# Tuning a nanobody against a HIRAN domain-containing protein

The starting design is a 118-residue nanobody (VHH) that sits against a loop-rich face of a HIRAN domain-containing protein from Sphingomonadales, using all three CDRs and part of its framework. The structures and binding effects described here all come from computational models, and none is an experimental result.

Target sequence: MPRELSLAVVGAQYPNKRGPTRAFGIAMCRPGDPIELRPEPKNPADERAVAVFTADNIQIGYITAERAPYIGGIIKAGREVRTIFQAPTQWGAIVRCAFDGASPSLPARRPAAAPADFDDIDQTPPAGWDI

Starting nanobody: QVQLVESGGGLVRPGGSLRLSCAASGSISRFNYMGWYRQAPGKQRELVARIYSDGNTIYADSVKGRFTISRDNAKNAVYLQMNSLKPEDTAVYYCNAYRASRGQEMYWGQGTQVTVSS

Folding the sequences together gives this model.
Amino acid sequence: MPRELSLAVVGAQYPNKRGPTRAFGIAMCRPGDPIELRPEPKNPADERAVAVFTADNIQIGYITAERAPYIGGIIKAGREVRTIFQAPTQWGAIVRCAFDGASPSLPARRPAAAPADFDDIDQTPPAGWDI
Amino acid sequence: QVQLVESGGGLVRPGGSLRLSCAASGSISRFNYMGWYRQAPGKQRELVARIYSDGNTIYADSVKGRFTISRDNAKNAVYLQMNSLKPEDTAVYYCNAYRASRGQEMYWGQGTQVTVSS
Repeated sequence: MPRELSLAVVGAQYPNKRGPTRAFGIAMCRPGDPIELRPEPKNPADERAVAVFTADNIQIGYITAERAPYIGGIIKAGREVRTIFQAPTQWGAIVRCAFDGASPSLPARRPAAAPADFDDIDQTPPAGWDI
Repeated sequence: QVQLVESGGGLVRPGGSLRLSCAASGSISRFNYMGWYRQAPGKQRELVARIYSDGNTIYADSVKGRFTISRDNAKNAVYLQMNSLKPEDTAVYYCNAYRASRGQEMYWGQGTQVTVSS
């Protein structure tokens, strides 16, 4: 079980239902800024989806479909997950998570290439959050 | 535990100025950033301005050119100079601070009312 890991955030090009854009939310973030992960169990398109928000309550995207069940399951189990903004990417962002009360730390400055699962990610907004 | 206390709010005419102060009970050099948010009745709390530990600042578009955030580490205080005030600036203004240490600590003040009215 990793003590920390980085997760890709995708769907930044899709509009938010209300408020500032996802791209604006990413542009306002600095590495180390707090991030909130919000599971969406009532999402009819994907009940395991995990939305990603800035400290200013701006959604910046979703955790990838491959990784969302893992991180969402940890949150549903009541384990503490602390998350910070790591870096912007071409597709959205990278965030850094630590578990069970640990504080996340920023890794080496060179972010990993976009995960291969970006190619298969459903970036359609969940029903009920359409714009 | 760090406490943040806002002051300097009040009633002012359109076009007027106010300076908000946020005094911290401890050293502010340990925070990754401090800032100001505001909440008008019936609206969500929104970012007004943020100042990072390296001095970089962020402003909401609605206040750029009119508001200036600043910091005085020696006095453990953050300020918001508000010029050319408009009725739409009426809100409760909250000081905020973030420390990325163990626990990712977020602190909020109790708020100070700013009312811009003729």

Numbering runs sequentially along each chain and follows no antibody scheme.

The nanobody's framework meets target D56: Y37 hydrogen-bonds to it, and L47 lies against both it and target M28. From CDR2, R50 forms a salt bridge with the same aspartate, D54 forms one with target R30, and I58 rests on target M28. Nanobody Y52 lies against target R30 and D33, hydrogen-bonding to the latter.

Y33 in CDR1 and Y98 in CDR3 both press on target P34, and Y98 also hydrogen-bonds to the backbone of target G32. Further along CDR3, the backbones of S101 and G103 bond to target S103, while Q104 leans on target R82 and bonds to the backbone of target T83.

Each mutant is made from, and compared with, the best design so far, called the incumbent. All replacements are in the nanobody.

## 1. R50D+Y98D

This mutant is predicted to bind worse than the starting design. The model cannot place it reliably, so only the old contacts offer clues. D50 puts a negative charge where CDR2's arginine paired with target D56. In CDR3, D98 removes the ring that covered target P34 and the hydroxyl that reached the G32 backbone. Either could hurt, and their effects cannot be separated here.

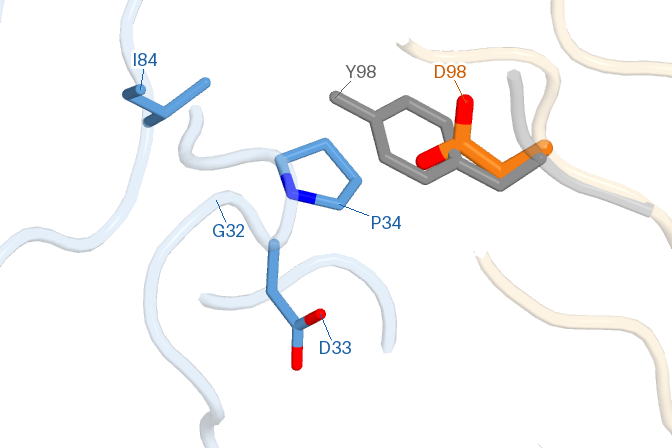
Y98D near target G32, D33 and P34, with the mutant laid onto the earlier pose, the old side chain in gray, the new one in orange and target residues in blue. The close-ups each come from a single predicted structure, whose polar contacts are dashed; the text goes by what most predictions agree on, which may be fewer bonds.

## 2. Y98M

Predicted binding is far worse with Y98M, and again no dependable pose emerges. Methionine is hydrophobic, but it has neither a flat ring to set against target P34 nor a hydroxyl for the G32 backbone. Hydrophobic bulk alone appears insufficient at this CDR3 position.

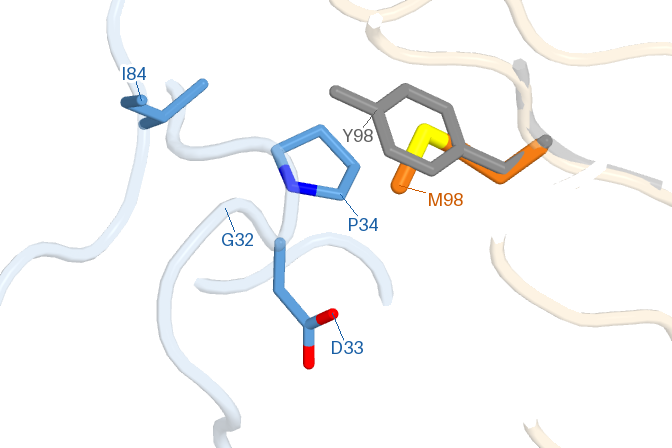
Y98M overlaid on the earlier pose, beside target G32, D33, P34 and I84.

## 3. Q104M

Q104M is predicted to bind better and becomes the incumbent. The CDR3 glutamine touched target R82 and hydrogen-bonded to the T83 backbone. Methionine gives up that bond but nestles among target P34, R82, T83, I84 and P104. Nanobody Y33 also picks up contact with target D33.

Prolines and an isoleucine make this patch largely nonpolar, so a flexible hydrophobic side chain probably gains more from covering it than the amide gained from its hydrogen bond.

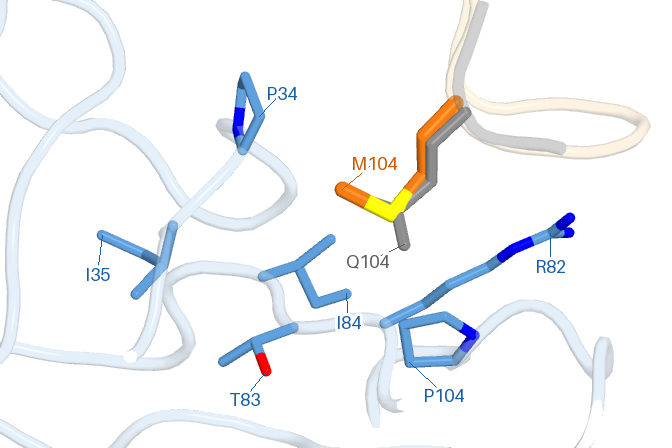
Q104M among target P34, R82, T83, I84 and P104.

## 4. Y52H

The model predicts worse binding for Y52H. Histidine keeps this CDR2 position's contact with target R30 and its hydrogen bond to target D33, but no longer lies snugly against D33. Elsewhere, nanobody N56 gains a hydrogen bond to target R30 and the G103 backbone gains one to target R82, while L47 leaves target M28.

The smaller ring probably fills the site less well, and the extra hydrogen bonds do not seem to compensate.

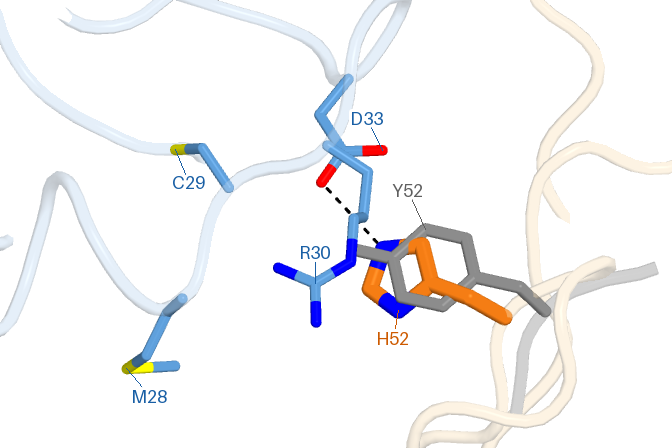
Y52H with target M28, R30 and D33.

## 5. A100L

With A100L, the nanobody is predicted to bind better, so the leucine is carried forward alongside M104. The CDR3 alanine only grazed target S103, whereas leucine reaches target G32 and I84. Nanobody Y98 also settles against G32, although L47 loses contact with target M28 and M104 with target T83.

The likely benefit is that a larger nonpolar side chain covers more of the hydrophobic surface around I84, which M104 already touches.

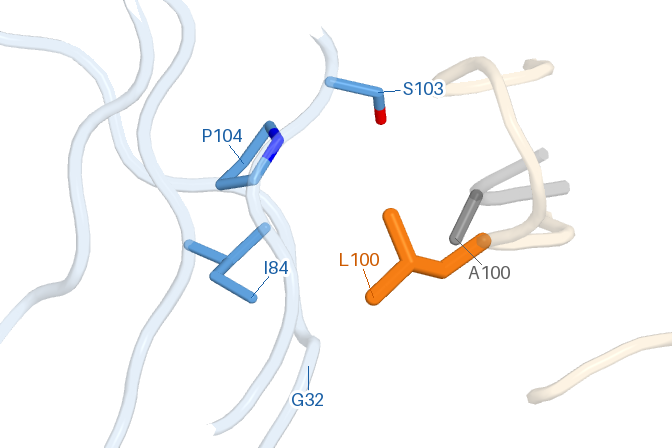
A100L near target G32, I84, S103 and P104.

## 6. Y52R

Y52R is predicted to bind far worse, and its position on the target is uncertain. An arginine could in principle pair with target D33, but the tyrosine it replaces also lay against target R30. Losing the ring while bringing a positive charge near R30 is a plausible explanation.

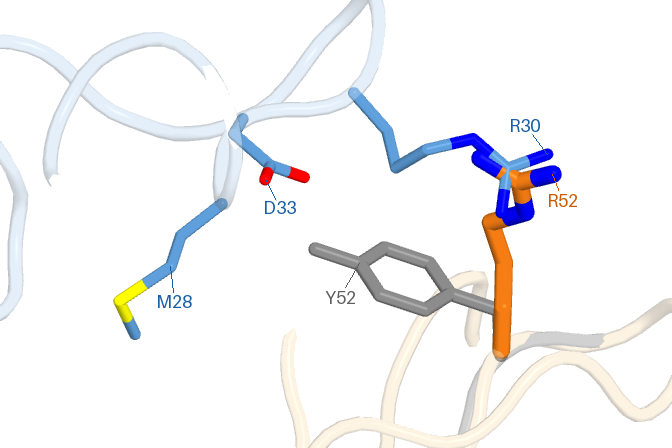
Y52R superimposed on the earlier pose, near target M28, R30 and D33.

## 7. Y98F

Y98F gives far worse predicted binding, with no trustworthy pose. The incumbent's tyrosine rests on target G32 and P34 and hydrogen-bonds to the G32 backbone. Phenylalanine retains the ring and lacks only the hydroxyl, which suggests that this hydrogen bond is important. A backbone partner has little freedom to move, so such a bond can help fix a loop in place.

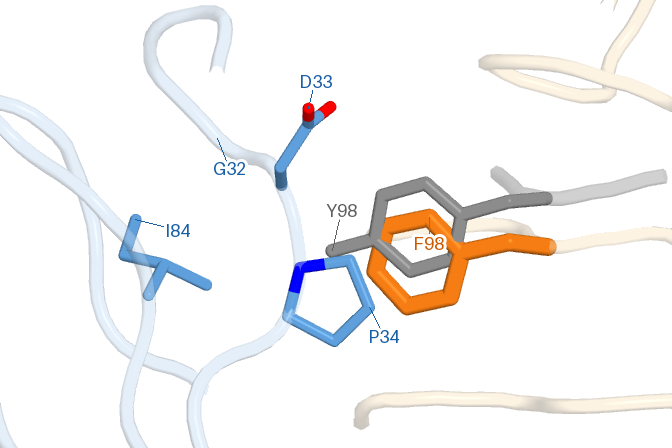
Y98F beside target G32, D33, P34 and I84.

## 8. Y33V+Y52R

Together, these replacements are predicted to bind far worse, and the model finds no convincing placement. Valine removes the CDR1 ring that lay over target D33 and P34, while arginine removes the CDR2 ring at target R30 and D33. Y52R already does badly alone, so this mutant says little about whether nanobody position 33 tolerates valine.

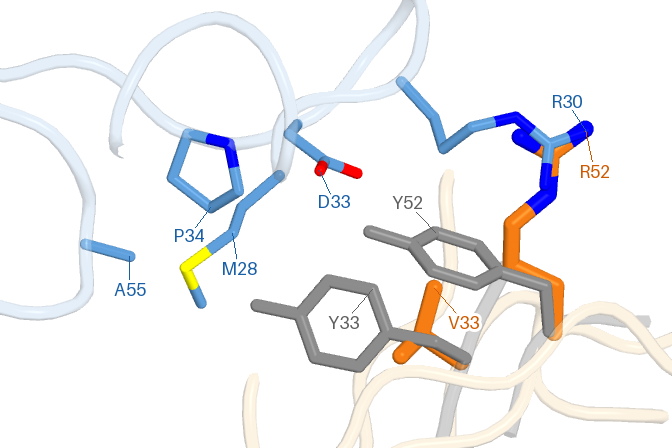
Y33V+Y52R laid onto the earlier pose, with target M28, R30, D33, P34 and A55.

## 9. D54L

The prediction for D54L is far worse binding, without a reliable pose. The CDR2 aspartate formed a salt bridge with target R30, which leucine cannot do. Leucine also brings a bulky, greasy side chain into a polar setting. The cause could be the lost charge, the added bulk or an altered loop shape, and this mutant does not distinguish among them.

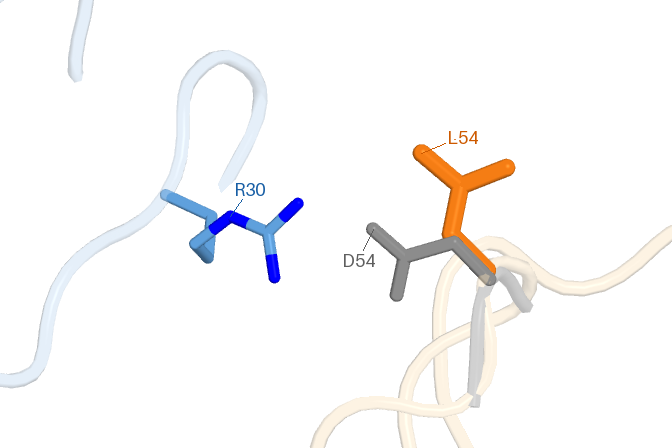
D54L overlaid on the earlier pose, next to target R30.

## 10. Y52K

Y52K is predicted to bind far worse than the incumbent, and its pose is unresolved. Like arginine, lysine trades the ring that lay against target R30 and D33 for a flexible, positively charged chain. Any attraction to D33 is apparently outweighed by lost packing, repulsion from R30, or both.

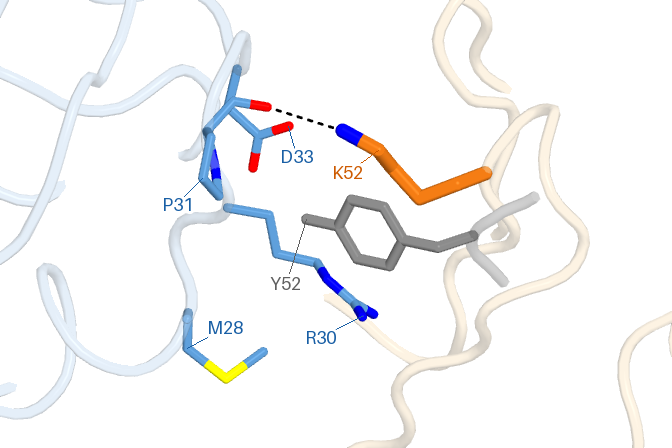
Y52K near target M28, R30, P31 and D33.

## 11. N56E

Predicted binding is better with N56E, which joins L100 and M104 in the incumbent. The CDR2 asparagine only brushed target R30, and the glutamate forms a salt bridge with it. Extra reach and a negative charge probably turn a marginal contact into a useful one. Nanobody D54 and E56 now both offer acidic partners to this arginine.

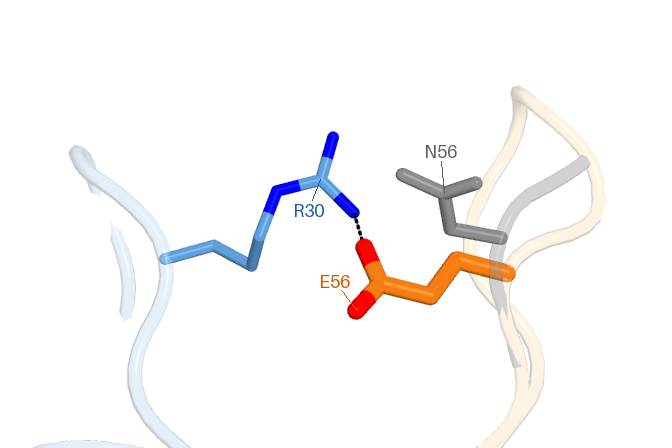
N56E beside target R30.

## 12. I58N

I58N is predicted to bind about as well as the incumbent, which keeps its isoleucine. Both side chains rest on target M28 from CDR2. Since a polar residue can stand in for a hydrophobic one, this contact seems undemanding.

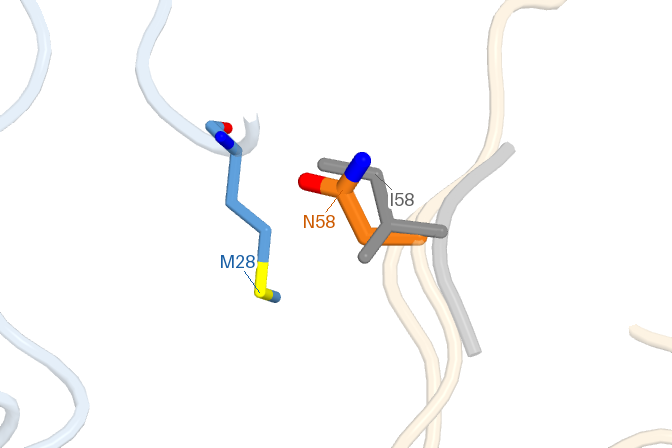
I58N next to target M28.

## 13. Y98S

Y98S is predicted to bind far worse, and the model cannot settle on a pose. Serine has a hydroxyl but is probably too short to deliver it to the target G32 backbone, and it has no ring to cover G32 and P34. Read with Y98F and Y98M, this suggests that the site needs both the ring and the hydroxyl at its tip.

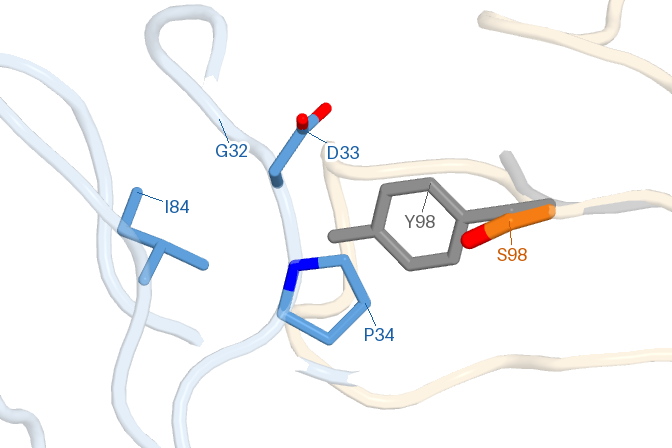
Y98S superimposed on the earlier pose, with target G32, D33, P34 and I84.

## 14. Y52W

Tryptophan at position 52 makes predicted binding far worse. It still touches target R30 and hydrogen-bonds to D33, and it now reaches target M28. However, close packing against D33 disappears, as does a hydrogen bond the incumbent makes between framework Q44 and target N57.

These changes do not fully explain so large a drop. The bigger ring may fit awkwardly, and, as with histidine, keeping the hydrogen bond is evidently not enough.

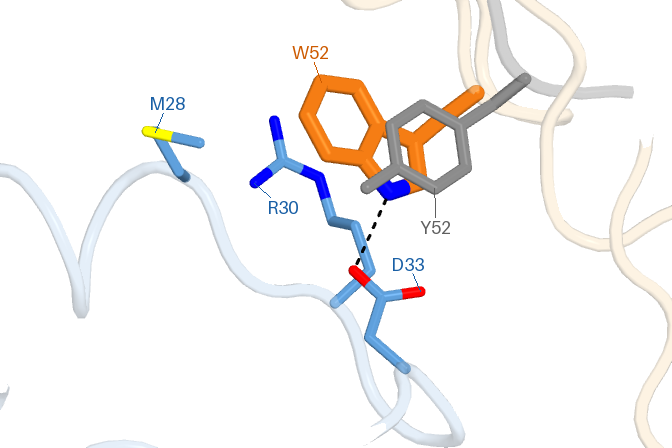
Y52W with target M28, R30 and D33.

## 15. E56R+R102K

This pair is predicted to bind far worse. In CDR2, R56 still touches target R30, but the salt bridge gives way to like charges in close proximity, and the nanobody shifts on the target. In CDR3, K102 only skims target S103, as the arginine did. The charge reversal is the likelier cause, though this mutant alone cannot establish that.

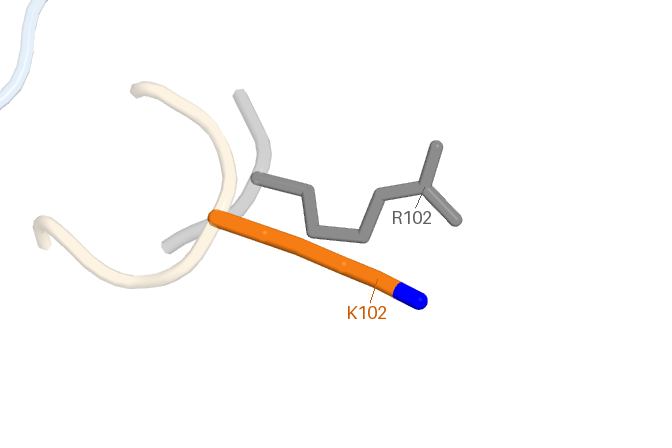
R102K, with no target residue close enough to be drawn.

## 16. Y52S

For Y52S, the model predicts far worse binding and offers no reliable pose. Serine is too small to reproduce the tyrosine's packing against target R30 and D33. Because it is uncharged, the result suggests that losing the ring is costly in itself, even without the repulsion that arginine or lysine might add.

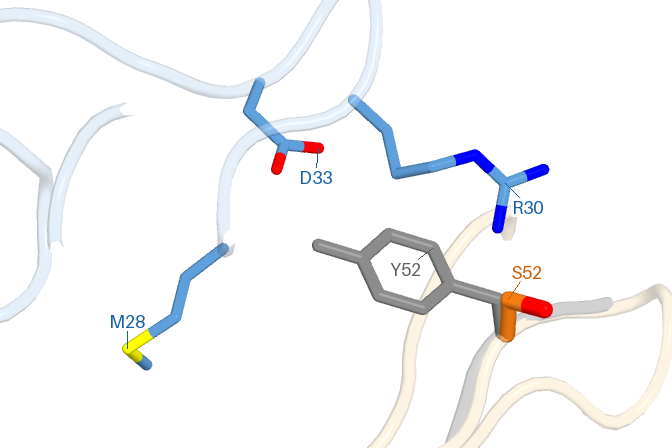
Y52S laid onto the earlier pose, near target M28, R30 and D33.

## 17. E56R

On its own, E56R is predicted to bind far worse. The arginine again lies against target R30, positive beside positive, where the glutamate made a salt bridge. A new hydrogen bond from the M104 backbone to target S103 does not make up the loss. The reversal is therefore enough for a large drop without R102K, which supports a preference for negative charge here.

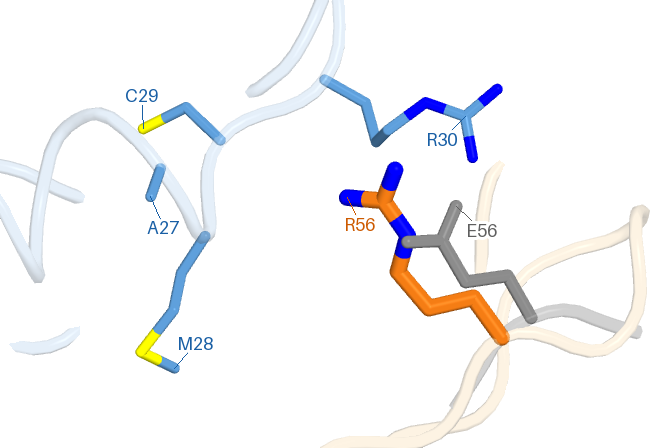
E56R beside target A27, M28, C29 and R30.

## 18. D54G+R102A

D54G+R102A is predicted to bind better, and both replacements are kept. In CDR2, G54 gives up the salt bridge to target R30 and makes no lasting target contact. In CDR3, A102 remains at the fringe of target S103, like the arginine before it. The nanobody's G103 backbone gains a hydrogen bond to S103, while L100 loses contact with target G32.

The contacts do not clearly explain the gain, and neither replacement can be credited separately. With E56 available to pair with R30, D54 may be dispensable. Glycine might also suit the loop better than leucine, although D54L was tested before E56 was present.

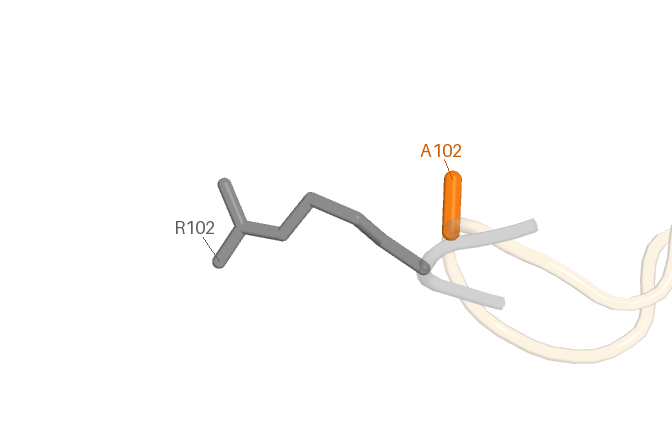
R102A, with no target residue near enough to be shown.

## The resulting design

The best design overall carries D54G+N56E+A100L+R102A+Q104M. It is predicted to bind far better than the starting nanobody, with moderate confidence in the modelled interface.

Final nanobody: QVQLVESGGGLVRPGGSLRLSCAASGSISRFNYMGWYRQAPGKQRELVARIYSGGETIYADSVKGRFTISRDNAKNAVYLQMNSLKPEDTAVYYCNAYRLSAGMEMYWGQGTQVTVSS

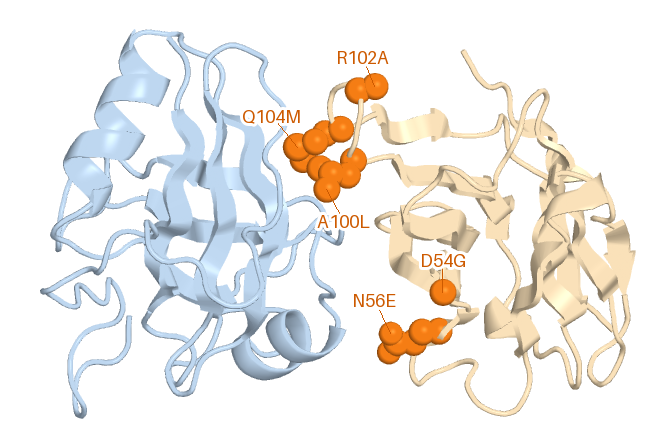
The whole final complex, with the target in pale blue, the nanobody in pale orange and side chains that differ from the start as orange spheres.

## What this target wants from a binder

The predictions favor tyrosine at nanobody positions 52 and 98. Y52 fits against target R30 and D33 while hydrogen-bonding to D33, and Y98 covers target P34 while bonding to the G32 backbone. Every alternative tried at either position is predicted to bind worse, including other aromatics.

They also favor hydrophobic side chains in CDR3, with L100 on target I84 and M104 in the patch formed by target P34, R82, T83, I84 and P104.

Charges should complement the target's: nanobody E56 pairs with target R30, and nanobody R50 with target D33 and D56. R50 was only changed in combination, so its own contribution is uncertain. Nanobody Y33 on target P34, and Y37 and L47 on target D56, persist in the final model but were never tested alone. Position 58 accepts isoleucine or asparagine, and the small residues G54 and A102 are favored as a pair.

The predictions argue against positive charge beside target R30, leucine at nanobody position 54, and giving up either the ring or the hydroxyl of Y52 or Y98.